Student: How does a small helical binder grip a site made of strands and loops, where greasy leucines and prolines sit among polar side chains and exposed backbone? My target is a Fibrobacter succinogenes major paralogous domain-containing protein from Hymenobacter, and my binder has 71 residues.

Target: MSVNYAGNGGIKVGTKPHYGTFFKHADLNTIPVPAGWRIPTKQDYVKLLASQGLTLNSWESTDGADLASKRRLGQLMATSGWLKQDGYATNSSGFTAVPANLQVTNGSPNGEGTNCLLWTAEKNAEDSPVAFQIIQLPSDTYAAFGSYAVGYNPAHLPVRLVRDK

Starting binder: SDEEKDRVFLGAILAIPHYGPIAVDKRVSKKESLRLIRKIRRAIKRVKKVWPEYVGIFENQLKDIEEEVNN

Computed backbone of the complex, before any changes:
Amino acid sequence: MSVNYAGNGGIKVGTKPHYGTFFKHADLNTIPVPAGWRIPTKQDYVKLLASQGLTLNSWESTDGADLASKRRLGQLMATSGWLKQDGYATNSSGFTAVPANLQVTNGSPNGEGTNCLLWTAEKNAEDSPVAFQIIQLPSDTYAAFGSYAVGYNPAHLPVRLVRDK
Amino acid sequence: SDEEKDRVFLGAILAIPHYGPIAVDKRVSKKESLRLIRKIRRAIKRVKKVWPEYVGIFENQLKDIEEEVNN
């Protein structure tokens, strides 16, 4: 799915409808998921990265990848809105990751440009929710799975729906 | 180096989602919320020193957290 879920049940940024709806992880179960669709797993995002020739290291990050591999991450990223407007974010995949960051309070555009954070259905061994993350720093961009970005109530993150195989 | 400055920048990226949701949680004491806010503010202050042109995005988010805690 190339857009964030934008239905009811969470926080919306009214000036940024393309960011979708930001949910507490526990509230993902309120989404009326269409037949044949589901909330993504970590493996769905591993496959997404692999479709662009990217693999995760043992820390579930592309941070240690070579420069050519890191440049391919831009193929998943929206062409506008990111911290750096230097042509890195090509969106050639059509996935269109937007750097909407997270919501802690209601509905203001905050922290834009640095993070795409997308819930998975999963929790880690410590029972903390897991999100897929693309981070753009001034000098580097990488993807990871994180528990620290998503393990804290009441953090609200967007979510994508994926087609069940 | 730019790598060292990026690490300072990443510190703020991580501090906000790590401490912010806890700081605004009504089950947490105001004293603890303010302590967590100080951790976020310190991370932002470090960004301001090394990457001042990028600090505004974090200052806006801290302002929202502070308003939620102090309402």
């Amino acid at each position: 799915m190339s857009v964030n879920y934008a239905g009811n049940g969470g926080i919306k940024v009214g000036t940024k409808p393309h960011y979708g709806t930001f949910f507490k992880h526990a509230d993902l179960n309120t989404i009326p998921v269409p037949a044949g669709w589901r909330i993504p797993t970590k493996q769905d995002y591993v496959k997404l990265l692999a479709s662009q020739g990217l693999t995760l290291n043992s820390w579930e990050s592309t941070d240690g990848a070579d420069l050519a591999s890191k440049r391919r991450l831009g193929q998943l990223m929206a062409t506008s809105g990111w911290l750096k407007q230097d042509g890195y974010a090509t969106n050639s995949s059509g996935f269109t990751a937007v750097p909407a960051n997270l919501q802690v309070t209601n509905g203001s555009p905050n922290g834009e440009g640095t993070n795409c954070l997308l819930w998975t259905a999963e929790k880690n061994a410590e029972d903390s929710p897991v999100a897929f993350q693309i981070i753009q720093l001034p000098s580097d961009t990488y993807a990871a799975f994180g528990s620290y970005a998503v393990g804290y109530n009441p953090a609200h993150l967007p979510v994508r729906l994926v087609r069940d195989k | 180096s730019d790598e060292e400055k990026d690490r300072v920048f990443l510190g703020a990226i991580l501090a906000i989602p790590h401490y912010g949701p806890i700081a605004v949680d009504k089950r947490v004491s105001k004293k603890e919320s303010l302590r967590l806010i100080r951790k976020i503010r310190r991370a932002i202050k470090r960004v301001k020193k090394v990457w001042p042109e990028y600090v505004g995005i974090f200052e806006n988010q801290l302002k929202d957290i502070e308003e939620e805690v102090n309402n």

Tutor: It has to cover nonpolar patches while leaving polar groups with partners or access to water. All structures and binding outcomes here are computed, with no experimental backing. At the start, the binder's first helix lies against target L83, L102, T114 and the stretch from L137 to S139. Binder loop residues W51 and Y54 meet target P138.

Student: Is my colleague right that mutating the binder with I22M and D64Y weakens predicted binding?

Tutor: No, predicted binding is comparable. In the first helix, M22 loses isoleucine's contact with target Y152, and binder L10 leaves target L137. In the third, Y64 rests against target S108, which aspartate only grazed. Gains and losses may cancel, and the starting design remains the current lead.

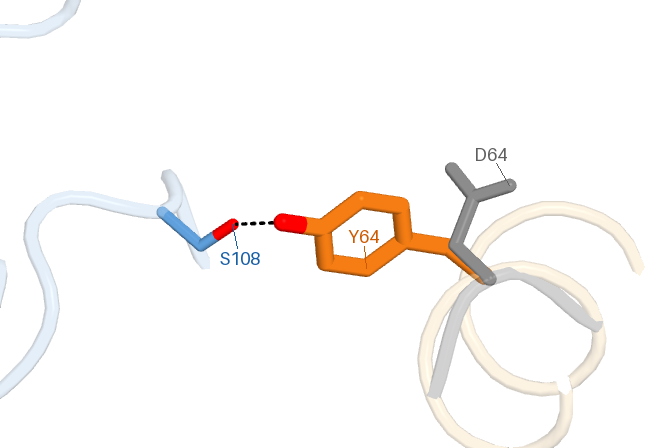
D64Y beside target S108, with the old binder laid onto the new pose, the old side chain gray, the new one orange and target residues blue. Throughout, dashed lines are the polar contacts of just the one model drawn; the discussion ignores those that don't recur across predictions.

Student: How would you rate F9Y: helps, hurts or neutral?

Tutor: It hurts in the prediction. F9, in the first helix, nestles among target L83, T114, L137 and P138, while the tyrosine variant cannot be placed reliably. This largely nonpolar patch may accommodate an added hydroxyl poorly.

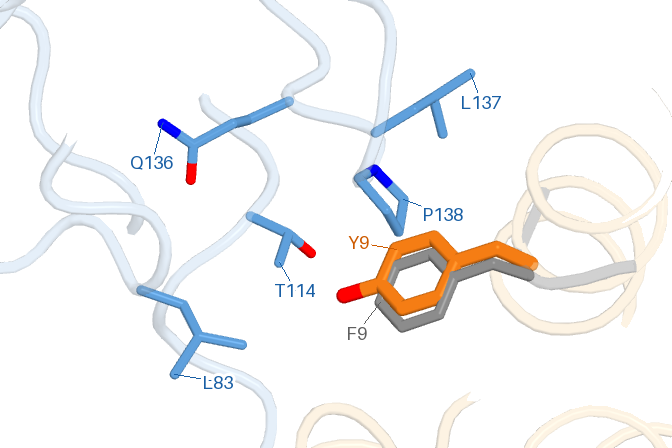
F9Y with target L83, T114, L137 and P138.

Student: Could D6H with I22D give a tighter hold?

Tutor: No, the modelled hold is looser, and the binder's position becomes uncertain. D6 touched target L137 and hydrogen-bonded to the side chain and backbone of S139, while I22 met target Y152. Histidine may not reproduce those bonds, and aspartate is a poor partner for a ring face, but either could be responsible.

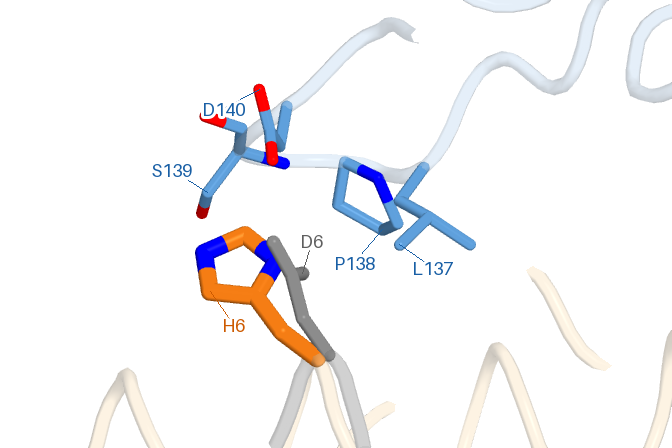
D6H near target L137 to D140, with the variant laid onto the earlier design's pose.

Student: My colleague expects I13Y with Y54I to bind more poorly than the current lead. Do you agree?

Tutor: Yes, the prediction agrees, and yields no dependable binding geometry. I13 sat against target T114, where tyrosine may be too bulky. Y54 spanned target L83 and P138, which isoleucine may cover less well.

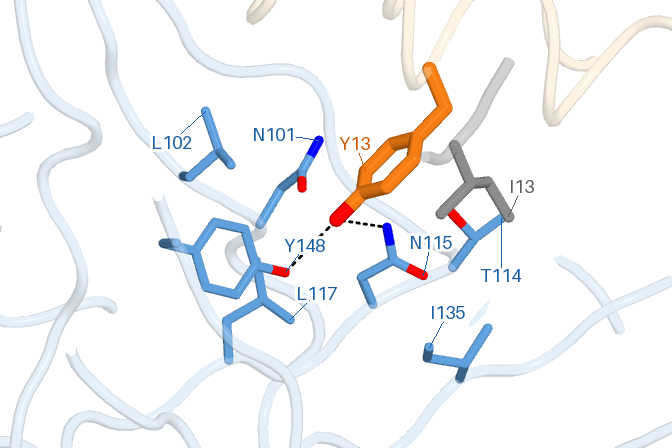
I13Y among target N101, L102, T114 and N115.

Student: What is your rating for P17Q?

Tutor: It helps predicted binding greatly, and this variant becomes the current lead. Proline lay against target L102, whereas glutamine hydrogen-bonds to target N101. Its amide suits that polar neighbour, and removing proline also restores a backbone NH within the first helix. Both effects may contribute.

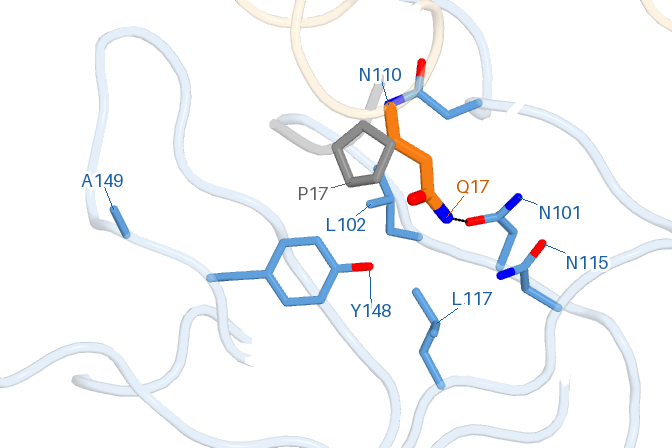
P17Q near target N101 and L102.

Student: Might I13L with Q61N tighten the grip?

Tutor: No, the expected grip stays similar, so neither is kept. L13 brushes several target residues, including T114 and N115, instead of settling on T114. In the third helix, Q61 rested on target G111; N61 hydrogen-bonds to the backbone of P109 and G111 and touches N110. The new bonds may merely offset looser packing.

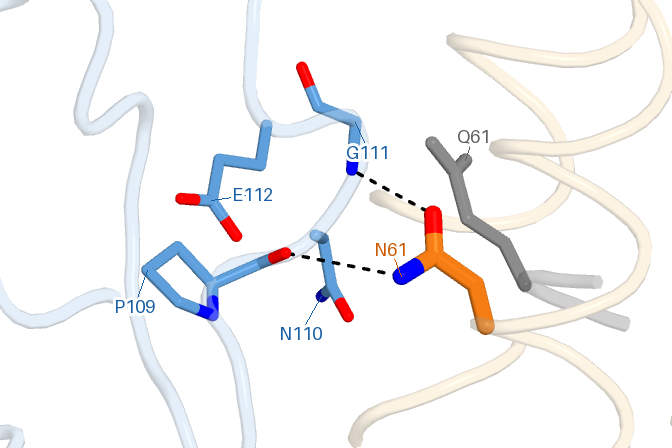
Q61N beside target P109, N110, G111 and E112.

Student: Is it true, as my colleague thinks, that D6N with F9Q binds less well?

Tutor: Yes, far less well by prediction, with no trustworthy placement. In the current lead, D6 bonds to target S139 and to the backbone of D140. Asparagine keeps the shape but loses the charge, while glutamine puts a polar amide where F9 covered the leucines. Either change could undermine this end of the helix.

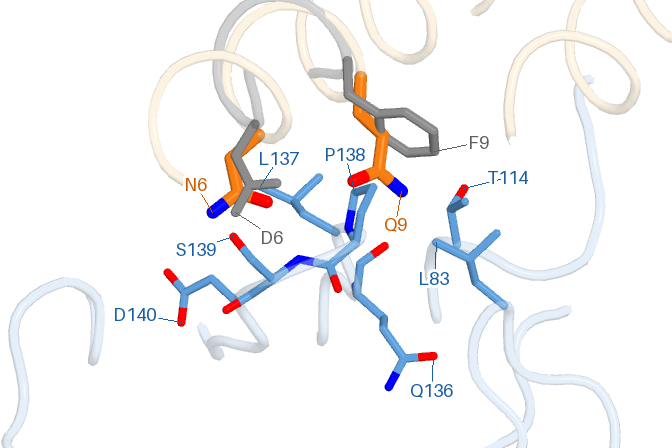
D6N and F9Q near target L83, T114 and L137 to D140, with the variant laid onto the earlier design's pose.

Student: Is D6R with Q17D helpful, harmful or neutral?

Tutor: Very harmful in the model, which finds no convincing arrangement. Arginine cannot accept the backbone hydrogen bonds that D6 did, and aspartate is shorter than the glutamine that reached target N101. Two polar attachments are probably disturbed at once.

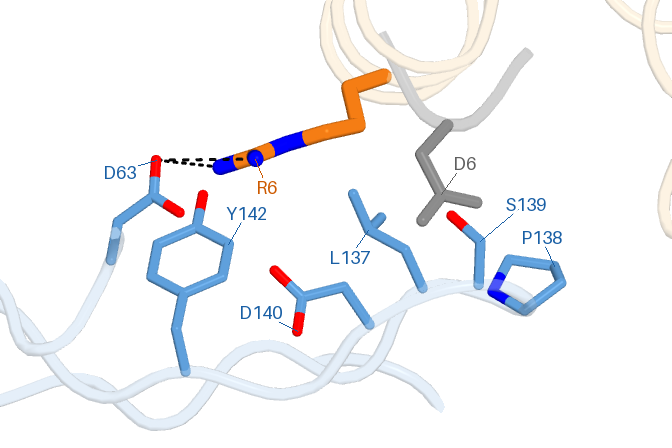
D6R near target S139, D140 and Y142.

Student: Could L10F with I57D strengthen the hold?

Tutor: No, the computed hold is much weaker, and the binder has no clear placement. L10 lay against target L137, where phenylalanine might crowd the fit. I57, in the third helix, skimmed target L83 and T114, so aspartate would bring charge close to the nonpolar patch.

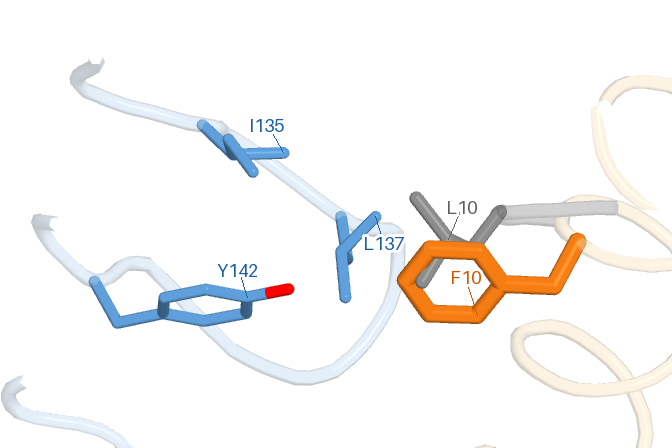
L10F with target I135, L137 and Y142.

Student: My colleague suspects F9L with Q61A weakens binding. What is your opinion?

Tutor: Your colleague matches the prediction: it is far weaker, with the docking left uncertain. Leucine stays greasy but lacks the broad ring that touched four target residues, and alanine shortens the side chain that met target G111. Hydrophobicity alone may be insufficient at 9, though this pair cannot establish that.

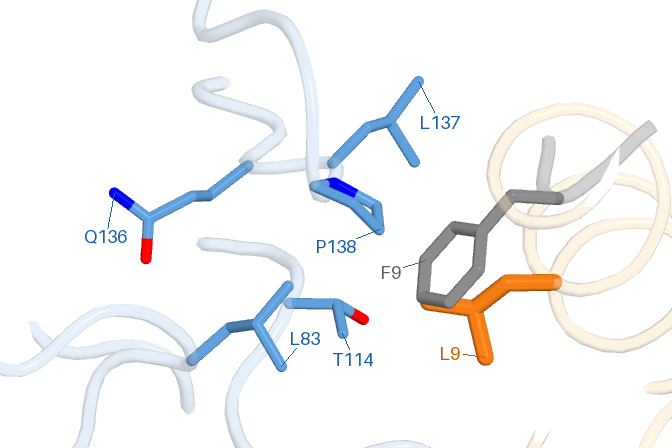
F9L among target L83, T114, L137 and P138.

Student: How does Y54H rate?

Tutor: It hurts predicted binding. Tyrosine contacted both target L83 and P138, but histidine keeps only P138. In this setting, the smaller, more polar ring seems to cover the patch less fully.

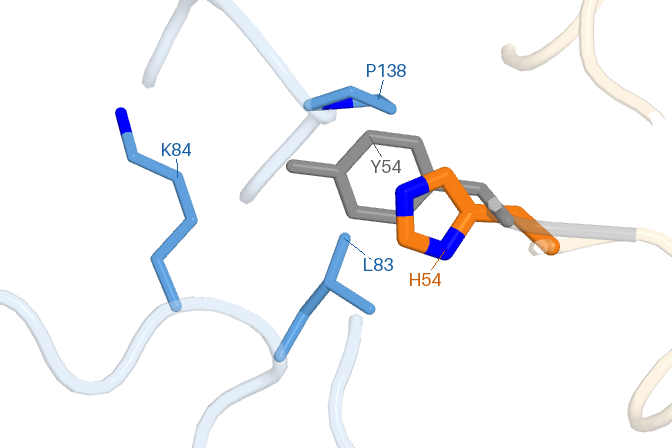
Y54H beside target L83, K84 and P138.

Student: Would F9Y with Y54L hold the target more tightly?

Tutor: No, much more loosely in the model, and no reliable pose emerges. Both original rings shared target L83 and P138. F9Y was already unfavorable alone, and removing the neighbouring ring may compound the problem.

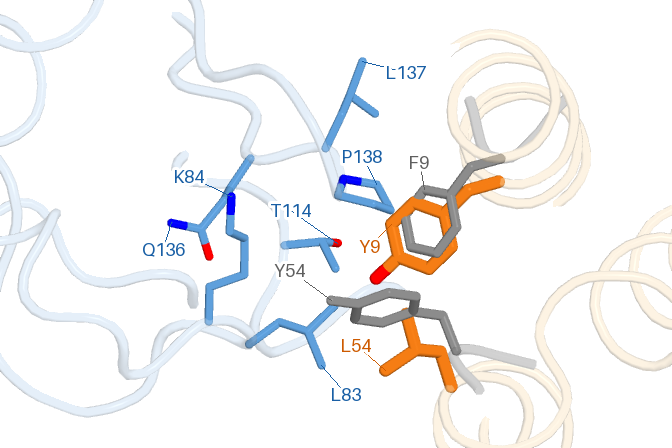
F9Y and Y54L around target L83, T114, L137 and P138.

Student: Does Q17N with I57V bind more poorly than the current lead, as my colleague believes?

Tutor: Yes, predicted binding falls sharply. Yet N17 still hydrogen-bonds to target N101 and also touches L102. V57 grazes target E112 instead of L83 and T114, binder I13 loses target T114, and binder E68 gains target N106. The shorter side chains may shift the fit, but these contacts do not readily explain so large a drop.

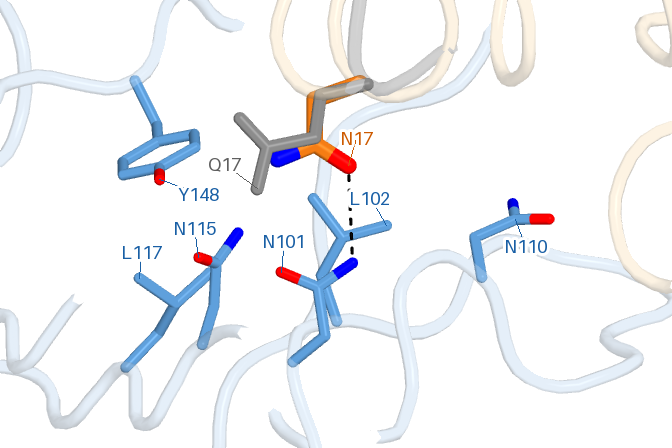
Q17N near target N101, L102 and N115.

Student: Where would you put W51Y with Y54H: helps, hurts or neutral?

Tutor: It helps in the prediction, and both mutations enter the current lead. Y51 keeps tryptophan's contact with target P138, and H54 now reaches both L83 and P138. Binder D2 gains target S139, while binder R27 loses target Y152. Since Y54H alone hurt, the smaller ring at 51 may let histidine settle differently. W51Y by itself is untested.

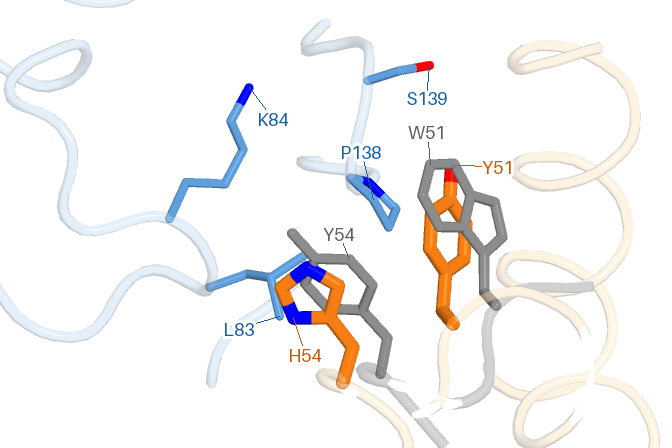
W51Y and Y54H near target L83, P138 and S139.

Student: Could F9Y with E68A improve the hold?

Tutor: No, the predicted hold loosens. Y9 keeps target T114, L137 and P138 but loses L83. Binder I13 also leaves T114, although binder H18 gains target Y148. Position 68 only trades a faint touch on target N106 for one on S108. This fits the earlier suggestion that a hydroxyl at 9 disturbs the packing.

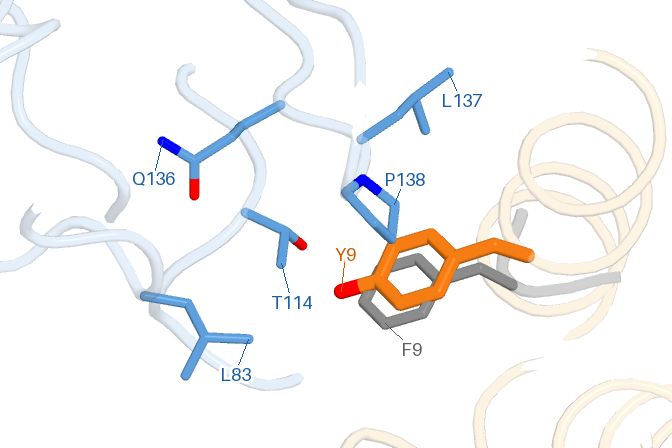
F9Y amid target L83, T114, Q136, L137 and P138.

Student: My colleague thinks K63R weakens binding. Is that so?

Tutor: No, computed binding is about the same, and the mutation is not kept. Neither side chain at this third-helix position makes lasting contact with the target, and both are positively charged.

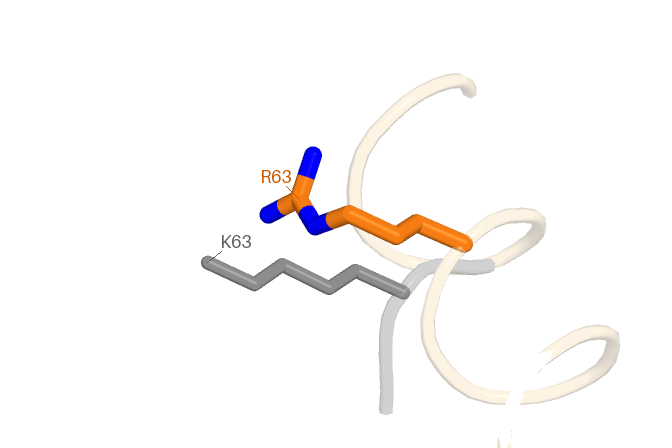
K63R, with no target residue close enough to be drawn.

Student: What rating does P21A with N71S get?

Tutor: It helps, by prediction, and the pair joins the current lead. P21 touched target V104 and N153. Alanine keeps V104 and makes a backbone hydrogen bond to N153, while binder D25 gains target Y152 and N153. Replacing proline may let this end of the first helix settle closer. Position 71 has no stable target contact either way, so P21A is the likelier cause, though it is not tested alone.

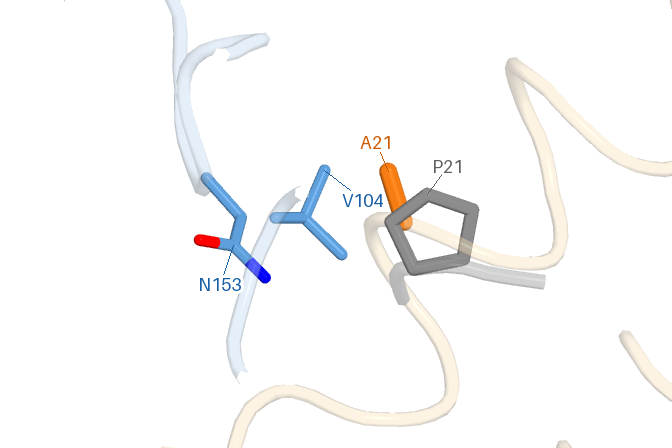
P21A with target V104 and N153.

Student: Can I13S with R27F give a firmer hold?

Tutor: No, the modelled hold is far looser. Serine only skims target T114 and N115, where isoleucine sat firmly on T114. Loop residue R27, by now back against target Y152, also hydrogen-bonded to its backbone. Phenylalanine keeps the contact but cannot make that bond. Both losses plausibly matter.

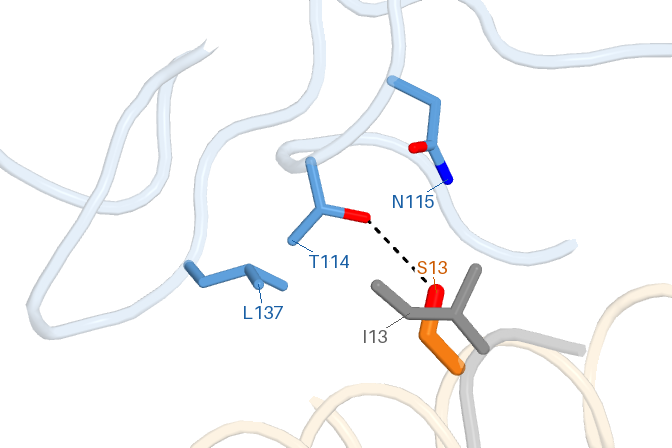
I13S near target T114, N115 and L137.

Student: Which design comes out best overall?

Tutor: The one carrying P17Q, P21A, W51Y, Y54H and N71S. Its interface is confidently modelled, and its predicted binding is far better than at the start.

Final binder: SDEEKDRVFLGAILAIQHYGAIAVDKRVSKKESLRLIRKIRRAIKRVKKVYPEHVGIFENQLKDIEEEVNS

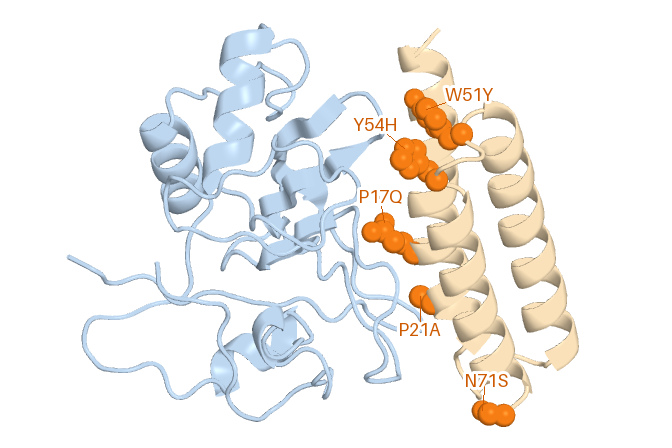
The whole final complex, with the target pale blue, the binder pale orange and side chains that differ from the start as orange spheres.

Student: So what does this target want from a binder?

Tutor: The predictions favor a nonpolar centre with polar attachments around it. Binder F9 covers target L83, T114, L137 and P138, flanked by medium-sized aliphatic side chains at 10 and 13. The rings at 51 and 54 meet target P138 and are best chosen together, with tyrosine and histidine the preferred pair.

Around that centre, they favor aspartate at 6 for target S139 and D140, glutamine at 17 for N101, alanine at 21 beside V104 and N153, and arginine at 27 for the backbone of Y152. The clearest single gain comes from replacing proline at 17 with glutamine.

They disfavor tyrosine at 9. More tentatively, because the evidence comes from paired mutations, they argue against other replacements at 6 or 9, bulky rings at 10 or 13, serine at 13, shorter polar side chains at 17, charge at 57 and losing the hydrogen bond at 27.